Side-chain changes in a minibinder against a hemerythrin-like protein

The starting design was a 67-residue helical minibinder, modelled with its second and third helices lying against the helices of a hemerythrin-like domain-containing protein from Caulobacteraceae.

Starting design: MKKSIEEEQKYLIKKVEYIEKNPKEYENLTEKSIKLLKKLKKALKKYLSEFIIQLLYIFLDILGIKV

Target: MDVRILKTQHGRIIRLASALGGTAAIMKTSDDAIRAREVMRALNTALTEHLAIEDGELYPVLMRSQDHSVRDLAQHYVEDMGALSGVWAHYFEEWSQARILTDRERFAAVTKGLIGALAHRVAREEDTLYPTMEAADALAVVPKRDGRPTS

Folding the sequences together gives this model.
């Protein structure tokens, strides 16, 4: 599969996370809480779509690798993402618009932490998971190259 | 503080175990919240993960639990 689609989705996810963090950090009015909730809904949709592609296309390929190190890596990433998804779901459900207005300082603090974890995960996917996927595709697609036999 | 990642792992595991053993002190936690705490603890016991440590601190903060 082509990980460039996943990297494009990462760009949107990071922009939405930054918008959420900015709104949360300077929240003053009910309109700010409305905007924060709108960004949270957009981010929830973007994350759900992103995870569906990883679960449906990326992880099945890595889990079928003949290399047990690749399968182990994929399993750890799936477990980490399952944990992040669970924490995100609790956060999304807990911080209604009304709750955000009544507890703005806690909202800002927990939001900062969670978008940091999300950014950390995005970086790990681009630095490690996606290169591993690209290497797996290269072995499957190009068994003969100029001057180099493949095994 | 200069806790190693291993020391943070042990601390958080003990924190979740304390919550599990003291339900009266944590009556406001939903069954779903406790299940997620248990899942995060289990993941952290399975392998040392800086990411799971980060998530567990975040989730405790979401739940309003001081650490």
């Amino acid at each position: 599969m082509d990980v460039r689609i996943l990297k494009t989705q990462h760009g949107r996810i990071i922009r939405l996370a930054s918008a959420l963090g900015g709104t949360a950090a300077i929240m003053k009015t009910s309109d700010d809480a409305i905007r924060a909730r709108e960004v949270m809904r957009a981010l929830n949709t973007a994350l759900t779509e992103h995870l569906a592609i990883e679960d449906g296309e990326l992880y099945p390929v890595l889990m079928r690798s003949q290399d047990h190190s690749v399968r182990d890596l994929a399993q750890h990433y799936v477990e980490d993402m399952g944990a992040l998804s669970g924490v995100w779901a609790h956060y999304f459900e807990e911080w209604s618009q009304a709750r955000i207005l009544t507890d703005r300082e806690r909202f800002a603090a927990v939001t900062k932490g969670l978008i940091g974890a999300l950014a950390h995960r995005v970086a790990r996917e681009e630095d490690t998971l996606y290169p591993t996927m690209e290497a797996a595709d290269a072995l499957a697609v190009v068994p003969k190259r100029d001057g180099r036999p493949t095994s | 503080m200069k806790k190693s990642i291993e020391e943070e792992q042990k601390y958080l595991i003990k924190k979740v175990e304390y919550i599990e053993k003291n339900p009266k002190e944590y009556e406001n936690l939903t069954e779903k919240s406790i299940k997620l705490l248990k899942k995060l603890k289990k993941a952290l016991k399975k392998y040392l993960s800086e990411f799971i440590i980060q998530l567990l601190y975040i989730f405790l903060d979401i739940l309003g639990i001081k650490v």

The binder's third helix laid F51, L55, I58, F59 and I62 along a largely nonpolar strip that included target L84, V87, V110, L114 and A117. From the second helix, L36 and L40 covered target A83, G86, V87 and H90, while binder K46 and Y47 met target H76, E79 and D80 at one end. All structures and shifts in binding described here were computed, and none was checked by experiment. Each round altered the parent sequence, meaning the best design up to that point.

Round 1 tried F51R, replacing a ring that rested on target D80, L84, A117 and R121. Predicted binding was far weaker. The arginine lay against target H120 and R124 instead, and binder L36 and Q54 also lost contacts. Leaving the nonpolar site uncovered and bringing a positive charge near R124 probably both cost something.

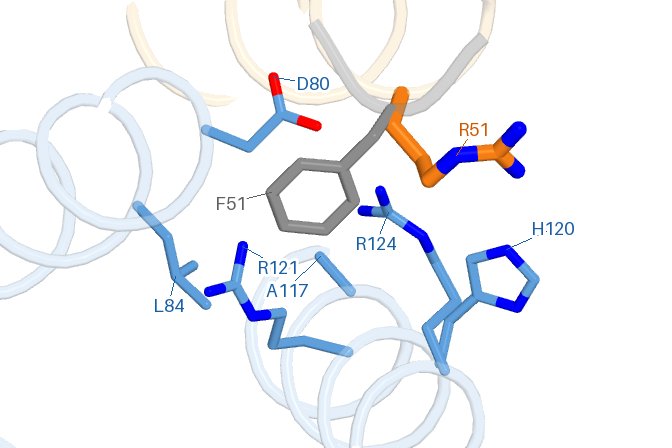
F51R near target L84, A117, H120 and R124, with the old side chain in gray, the new one in orange and target residues in blue. In every panel, a dashed line is a polar contact in that particular model; the description keeps to bonds found in a majority of the models.

In round 2, D61F replaced an aspartate that touched target V110 and hydrogen-bonded to R106 through the backbone. The prediction hardly moved. The phenylalanine packed on target A109 and V110, but the R106 bond went and binder I58 left target L114, so gains and losses may have cancelled.

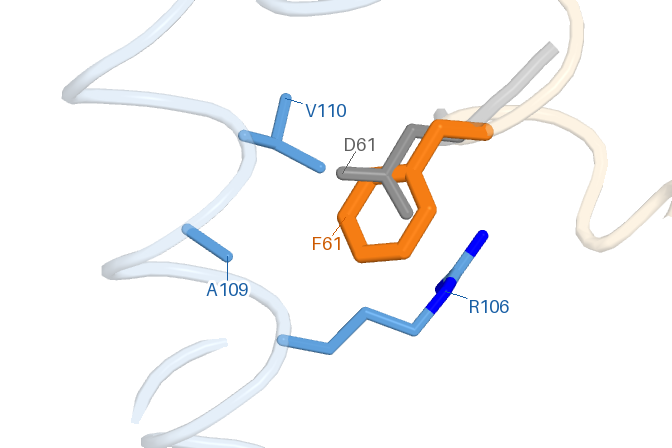
D61F beside target R106, A109 and V110.

Binder Q54, which lay on target A117 and hydrogen-bonded to H120, was changed in round 3 by Q54D. The variant came out level in the prediction. The shorter aspartate made no lasting contact, while binder S33 gained a hydrogen bond to target H90. The glutamine's contacts seemed dispensable.

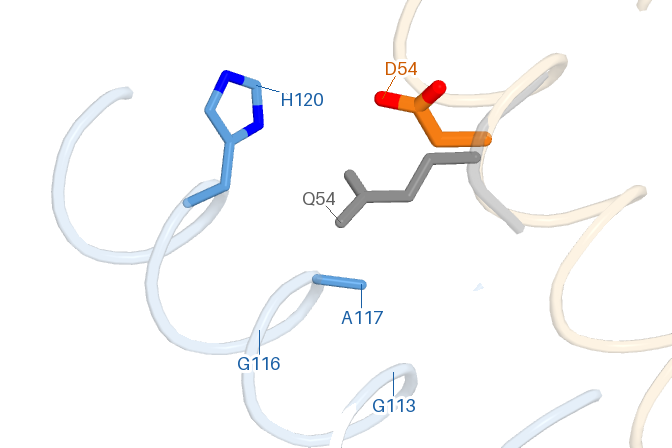
Q54D with target G113, G116, A117 and H120.

Round 4 made S33Y, at a serine that only grazed target H90. The modelled interface deteriorated. The tyrosine packed on H90 and hydrogen-bonded to target E94, so its added contacts did not account for the result.

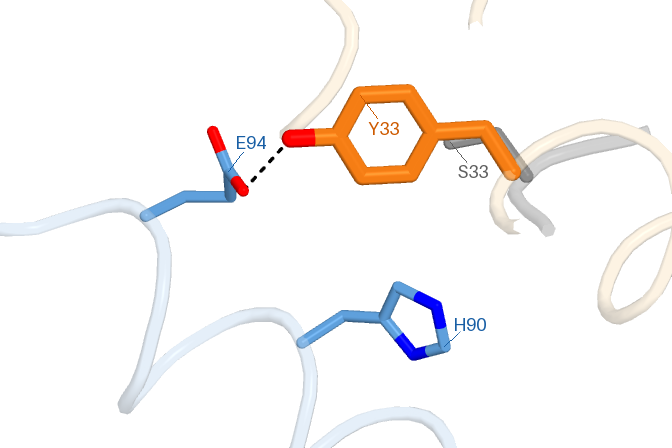
S33Y next to target H90 and E94.

Round 5 returned to the ring over target D80, L84, A117 and R121 with F51N. This variant came out behind in the prediction. The asparagine hydrogen-bonded to target H120 and touched R124, and binder Q54, I58 and D61 lost packing. Since a neutral polar residue also fell short, charge alone was unlikely to explain round 1: the site appeared to want the ring's nonpolar bulk.

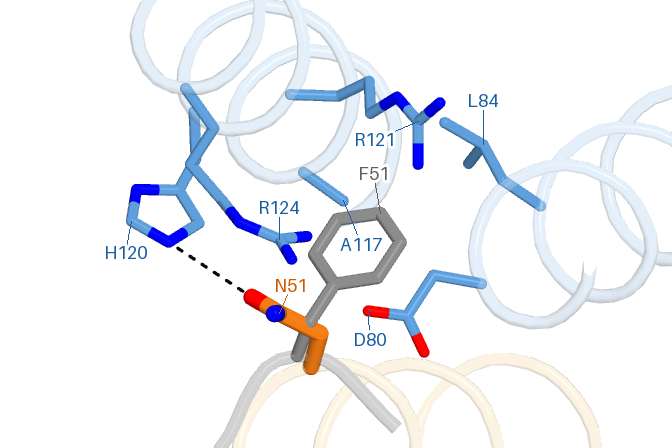
F51N among target D80, L84, A117, H120, R121 and R124.

I62R, in round 6, replaced an isoleucine that packed on target Y91 and V110 and had a backbone hydrogen bond to R106. Predicted binding was about the same. The arginine kept V110 and the backbone bond and formed a salt bridge with target E94. Losing Y91, approaching the positive R99 and R106, and loosening binder F59 and D61 may have offset that gain.

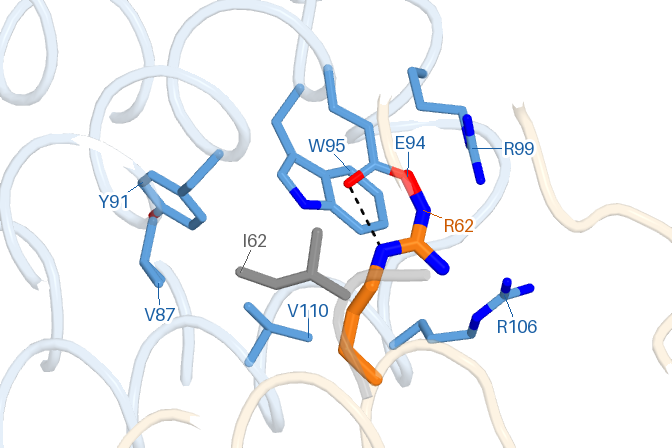
I62R with target Y91, E94, R99, R106 and V110.

Round 7 combined L36F and I52L. Binder L36 had covered target G86, V87 and H90, and I52 had packed on D80. The modelled interface improved, and the pair entered the parent sequence. F36 kept the leucine's contacts and added target A83, L52 only brushed D80 and A83, and binder I62 gained target E94. A flat ring plausibly suited the shallow surface left by a glycine and an alanine, but neither change was tested alone.

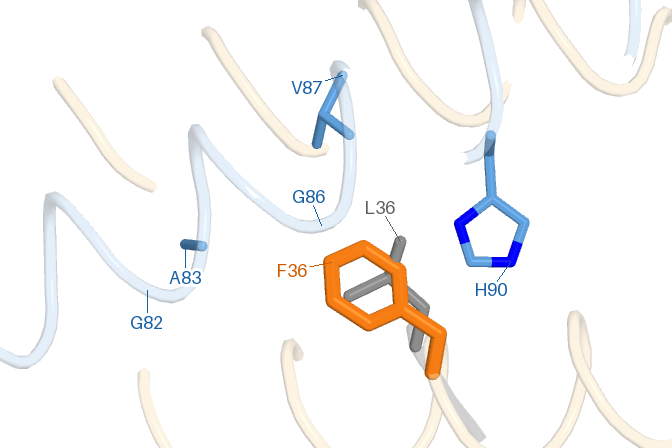
L36F over target A83, G86, V87 and H90.

Round 8 tested I62K, where the isoleucine now touched target Y91, E94 and V110 and kept its backbone bond to R106. The variant came out far behind in the prediction. It could not be placed reliably on the target, so there were no contacts to interpret. Arginine had been tolerated here, albeit in an earlier parent sequence, which made positive charge alone a poor explanation.

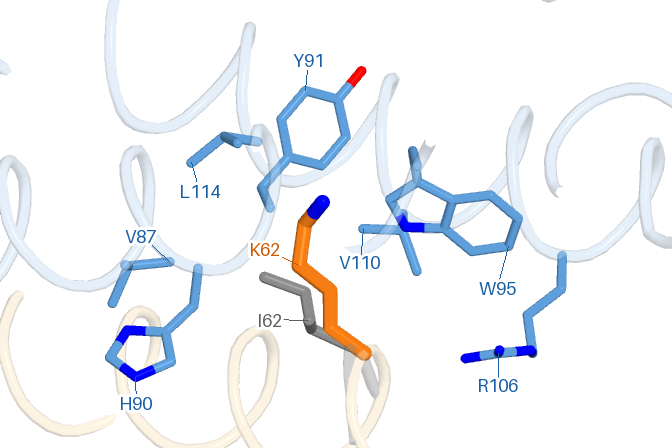
I62K, overlaid on the parent sequence's pose, near target Y91, R106 and V110.

In round 9, V67A shortened the binder's terminal residue, which had no regular contact with the target. Predicted binding was essentially unchanged. The alanine stayed clear too, as suited a position outside the interface.

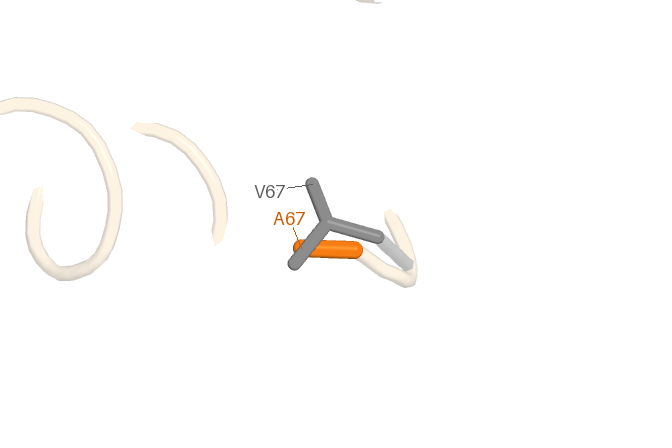
V67A, with no target residue near enough to draw.

N28K followed in round 10, at a loop asparagine with no stable target contact. The modelled interface was neither better nor worse. The lysine formed a salt bridge with target E94 but sat near R99 and R106, so attraction and repulsion may have balanced.

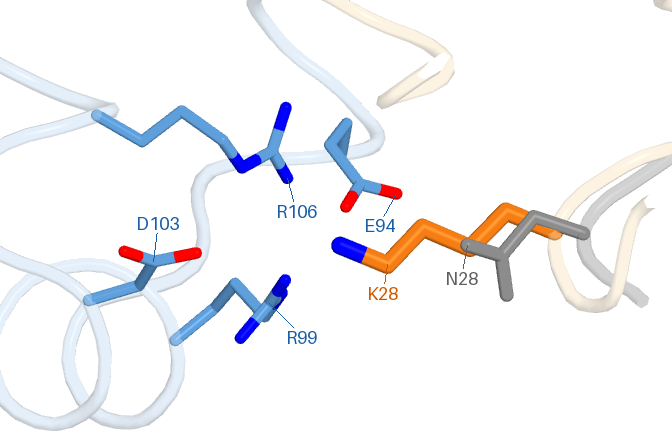
N28K near target E94, R99, D103 and R106.

Round 11 introduced D61G, removing the side chain that touched target V110 at the position whose backbone bonded to R106. Predicted binding was stronger, and the change was carried forward. The glycine kept the backbone bond and gave up V110, and at the far end binder Y47 gained a hydrogen bond to target E79. Phenylalanine had also removed the charge without benefit, so glycine's small size or backbone freedom may have helped the helix settle.

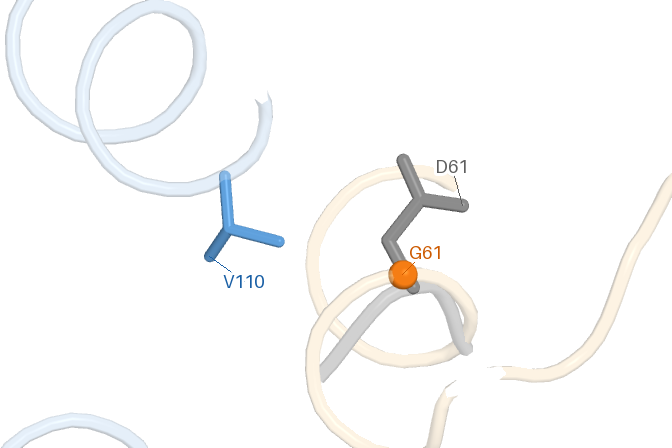
D61G beside target V110.

F59W, in round 12, enlarged a ring that packed on target V87 and H90. The modelled interface deteriorated sharply. The tryptophan held only H90, and binder Y47 lost its bond to target E79. The larger ring probably did not fit the space beside V87 and shifted the binder.

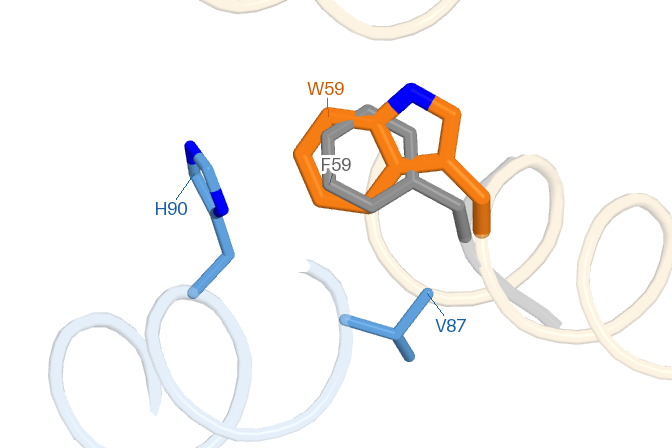
F59W against target V87 and H90.

Round 13 made L29F, at a loop leucine that did not consistently reach the target. It came out behind in the prediction. The phenylalanine made no persistent contact either, leaving the interface no explanation to offer. An effect on the binder's own fold was possible.

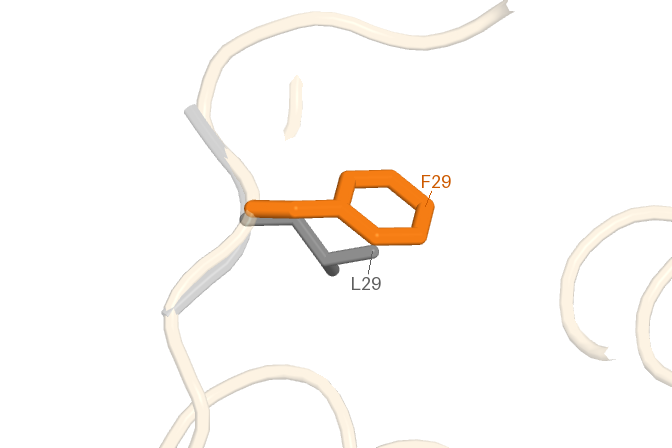
L29F, with no target residue within drawing range.

Round 14 paired F36N with G64V. Binder F36 had spanned target A83, G86, V87 and H90, while G64 had only skimmed R106. Predicted binding was weaker. N36 retained just G86, bonding to its backbone, and V64 lightly touched target R99. Binder N28 and S33 gained hydrogen bonds, but K32 left target H90 and I62 lost its bond to R106. The missing ring was a plausible cause, although the valine's share could not be separated.

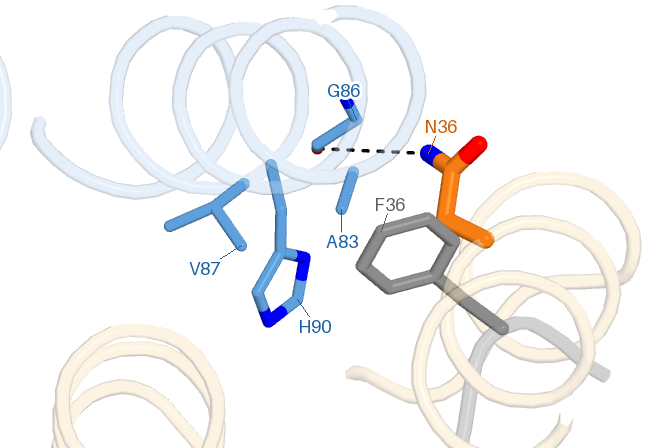
F36N with target A83, G86, V87 and H90.

In round 15, Y47R replaced a loop tyrosine that lay against target E79 and hydrogen-bonded to it. The variant came out ahead in the prediction and became the parent sequence. The arginine packed on target H76 and formed salt bridges with E79 and D80, though binder K32 lost its packing on H90. A long, positive side chain likely suited these neighboring acids better than a hydroxyl did.

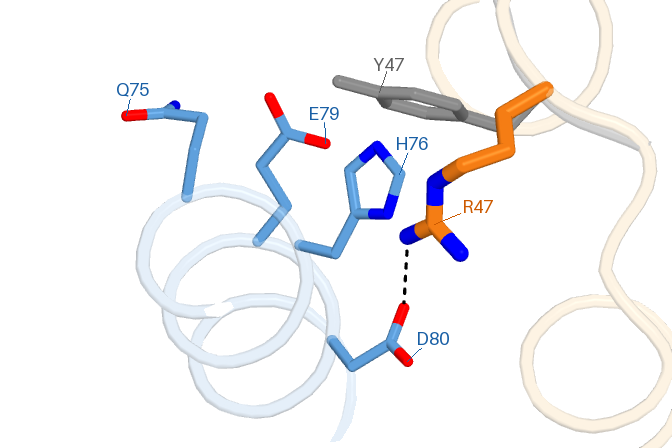
Y47R facing target H76, E79 and D80.

Round 16 tried S49T, at a loop serine in slight contact with target D80. The prediction showed no real difference. The threonine made no lasting contact, while binder R47 gained a hydrogen bond to the backbone of target H76. This position appeared to contribute little.

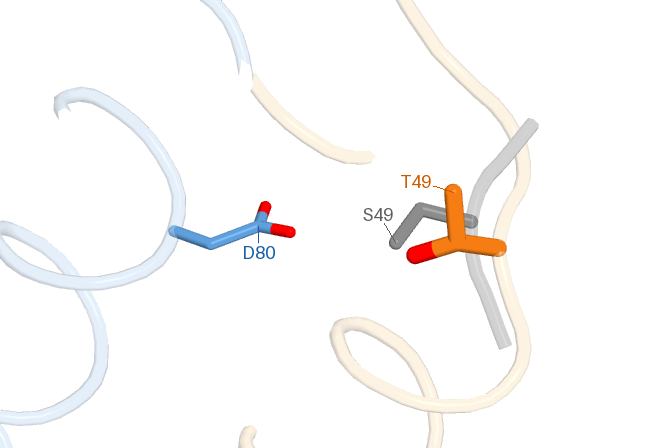
S49T near target D80.

Round 17 made I62Q, again replacing the isoleucine on target Y91, E94, V110 and R106. Predicted binding held about steady. The glutamine kept Y91 and V110 but lost the other contacts; binder Q54 bonded to target H120, and I58 left L114. Position 62 could evidently accept some long polar side chains, which left the lysine result unexplained.

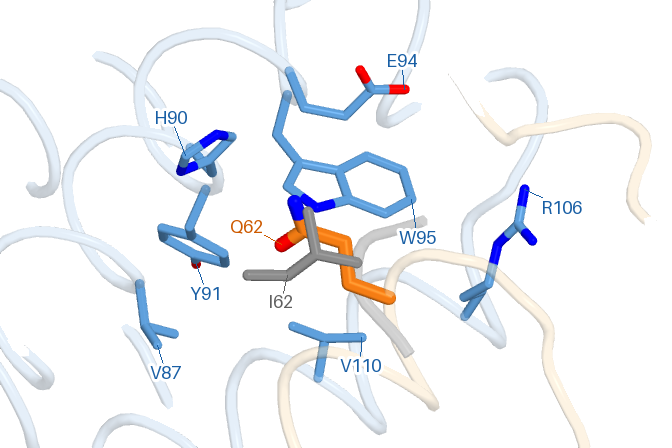
I62Q among target Y91, E94, R106 and V110.

The best design overall was the one from round 15, carrying L36F, Y47R, I52L and D61G. It came out far ahead of the starting design in the prediction, with a confidently modelled interface.

Final design: MKKSIEEEQKYLIKKVEYIEKNPKEYENLTEKSIKFLKKLKKALKKRLSEFLIQLLYIFLGILGIKV

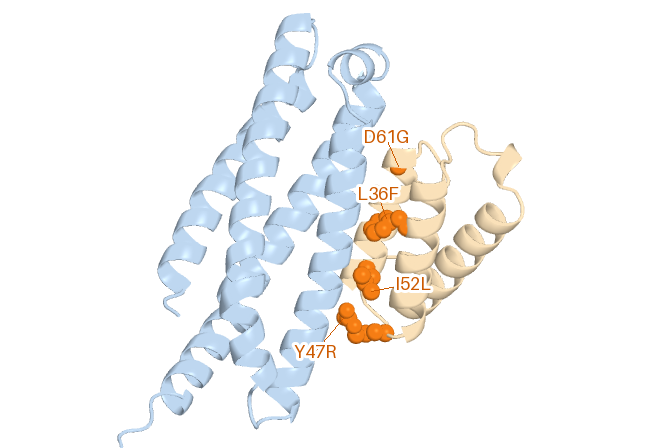
The whole final complex, with the target in pale blue, the binder in pale orange and the changed side chains as orange spheres.

The predictions favored a nonpolar core with charge matched at its edge. That meant phenylalanine at binder 51, over target L84 and A117, and phenylalanine rather than tryptophan at 59, against H90. Phenylalanine at 36, across target A83, G86, V87 and H90, was favored together with leucine at 52. Binder L40, L55 and I58 completed the core but were never varied. At the ends, the predictions preferred arginine at 47 for target E79 and D80, and glycine at 61 with its backbone bond to R106. Nothing tried at 62 surpassed isoleucine.

The changes to avoid, by the same predictions, were polar residues at 51, lysine at 62, larger aromatic side chains at 29, 33 and 59, and asparagine at 36 combined with valine at 64. Salt bridges to target E94 brought no predicted gain, probably because R99 and R106 lay so close.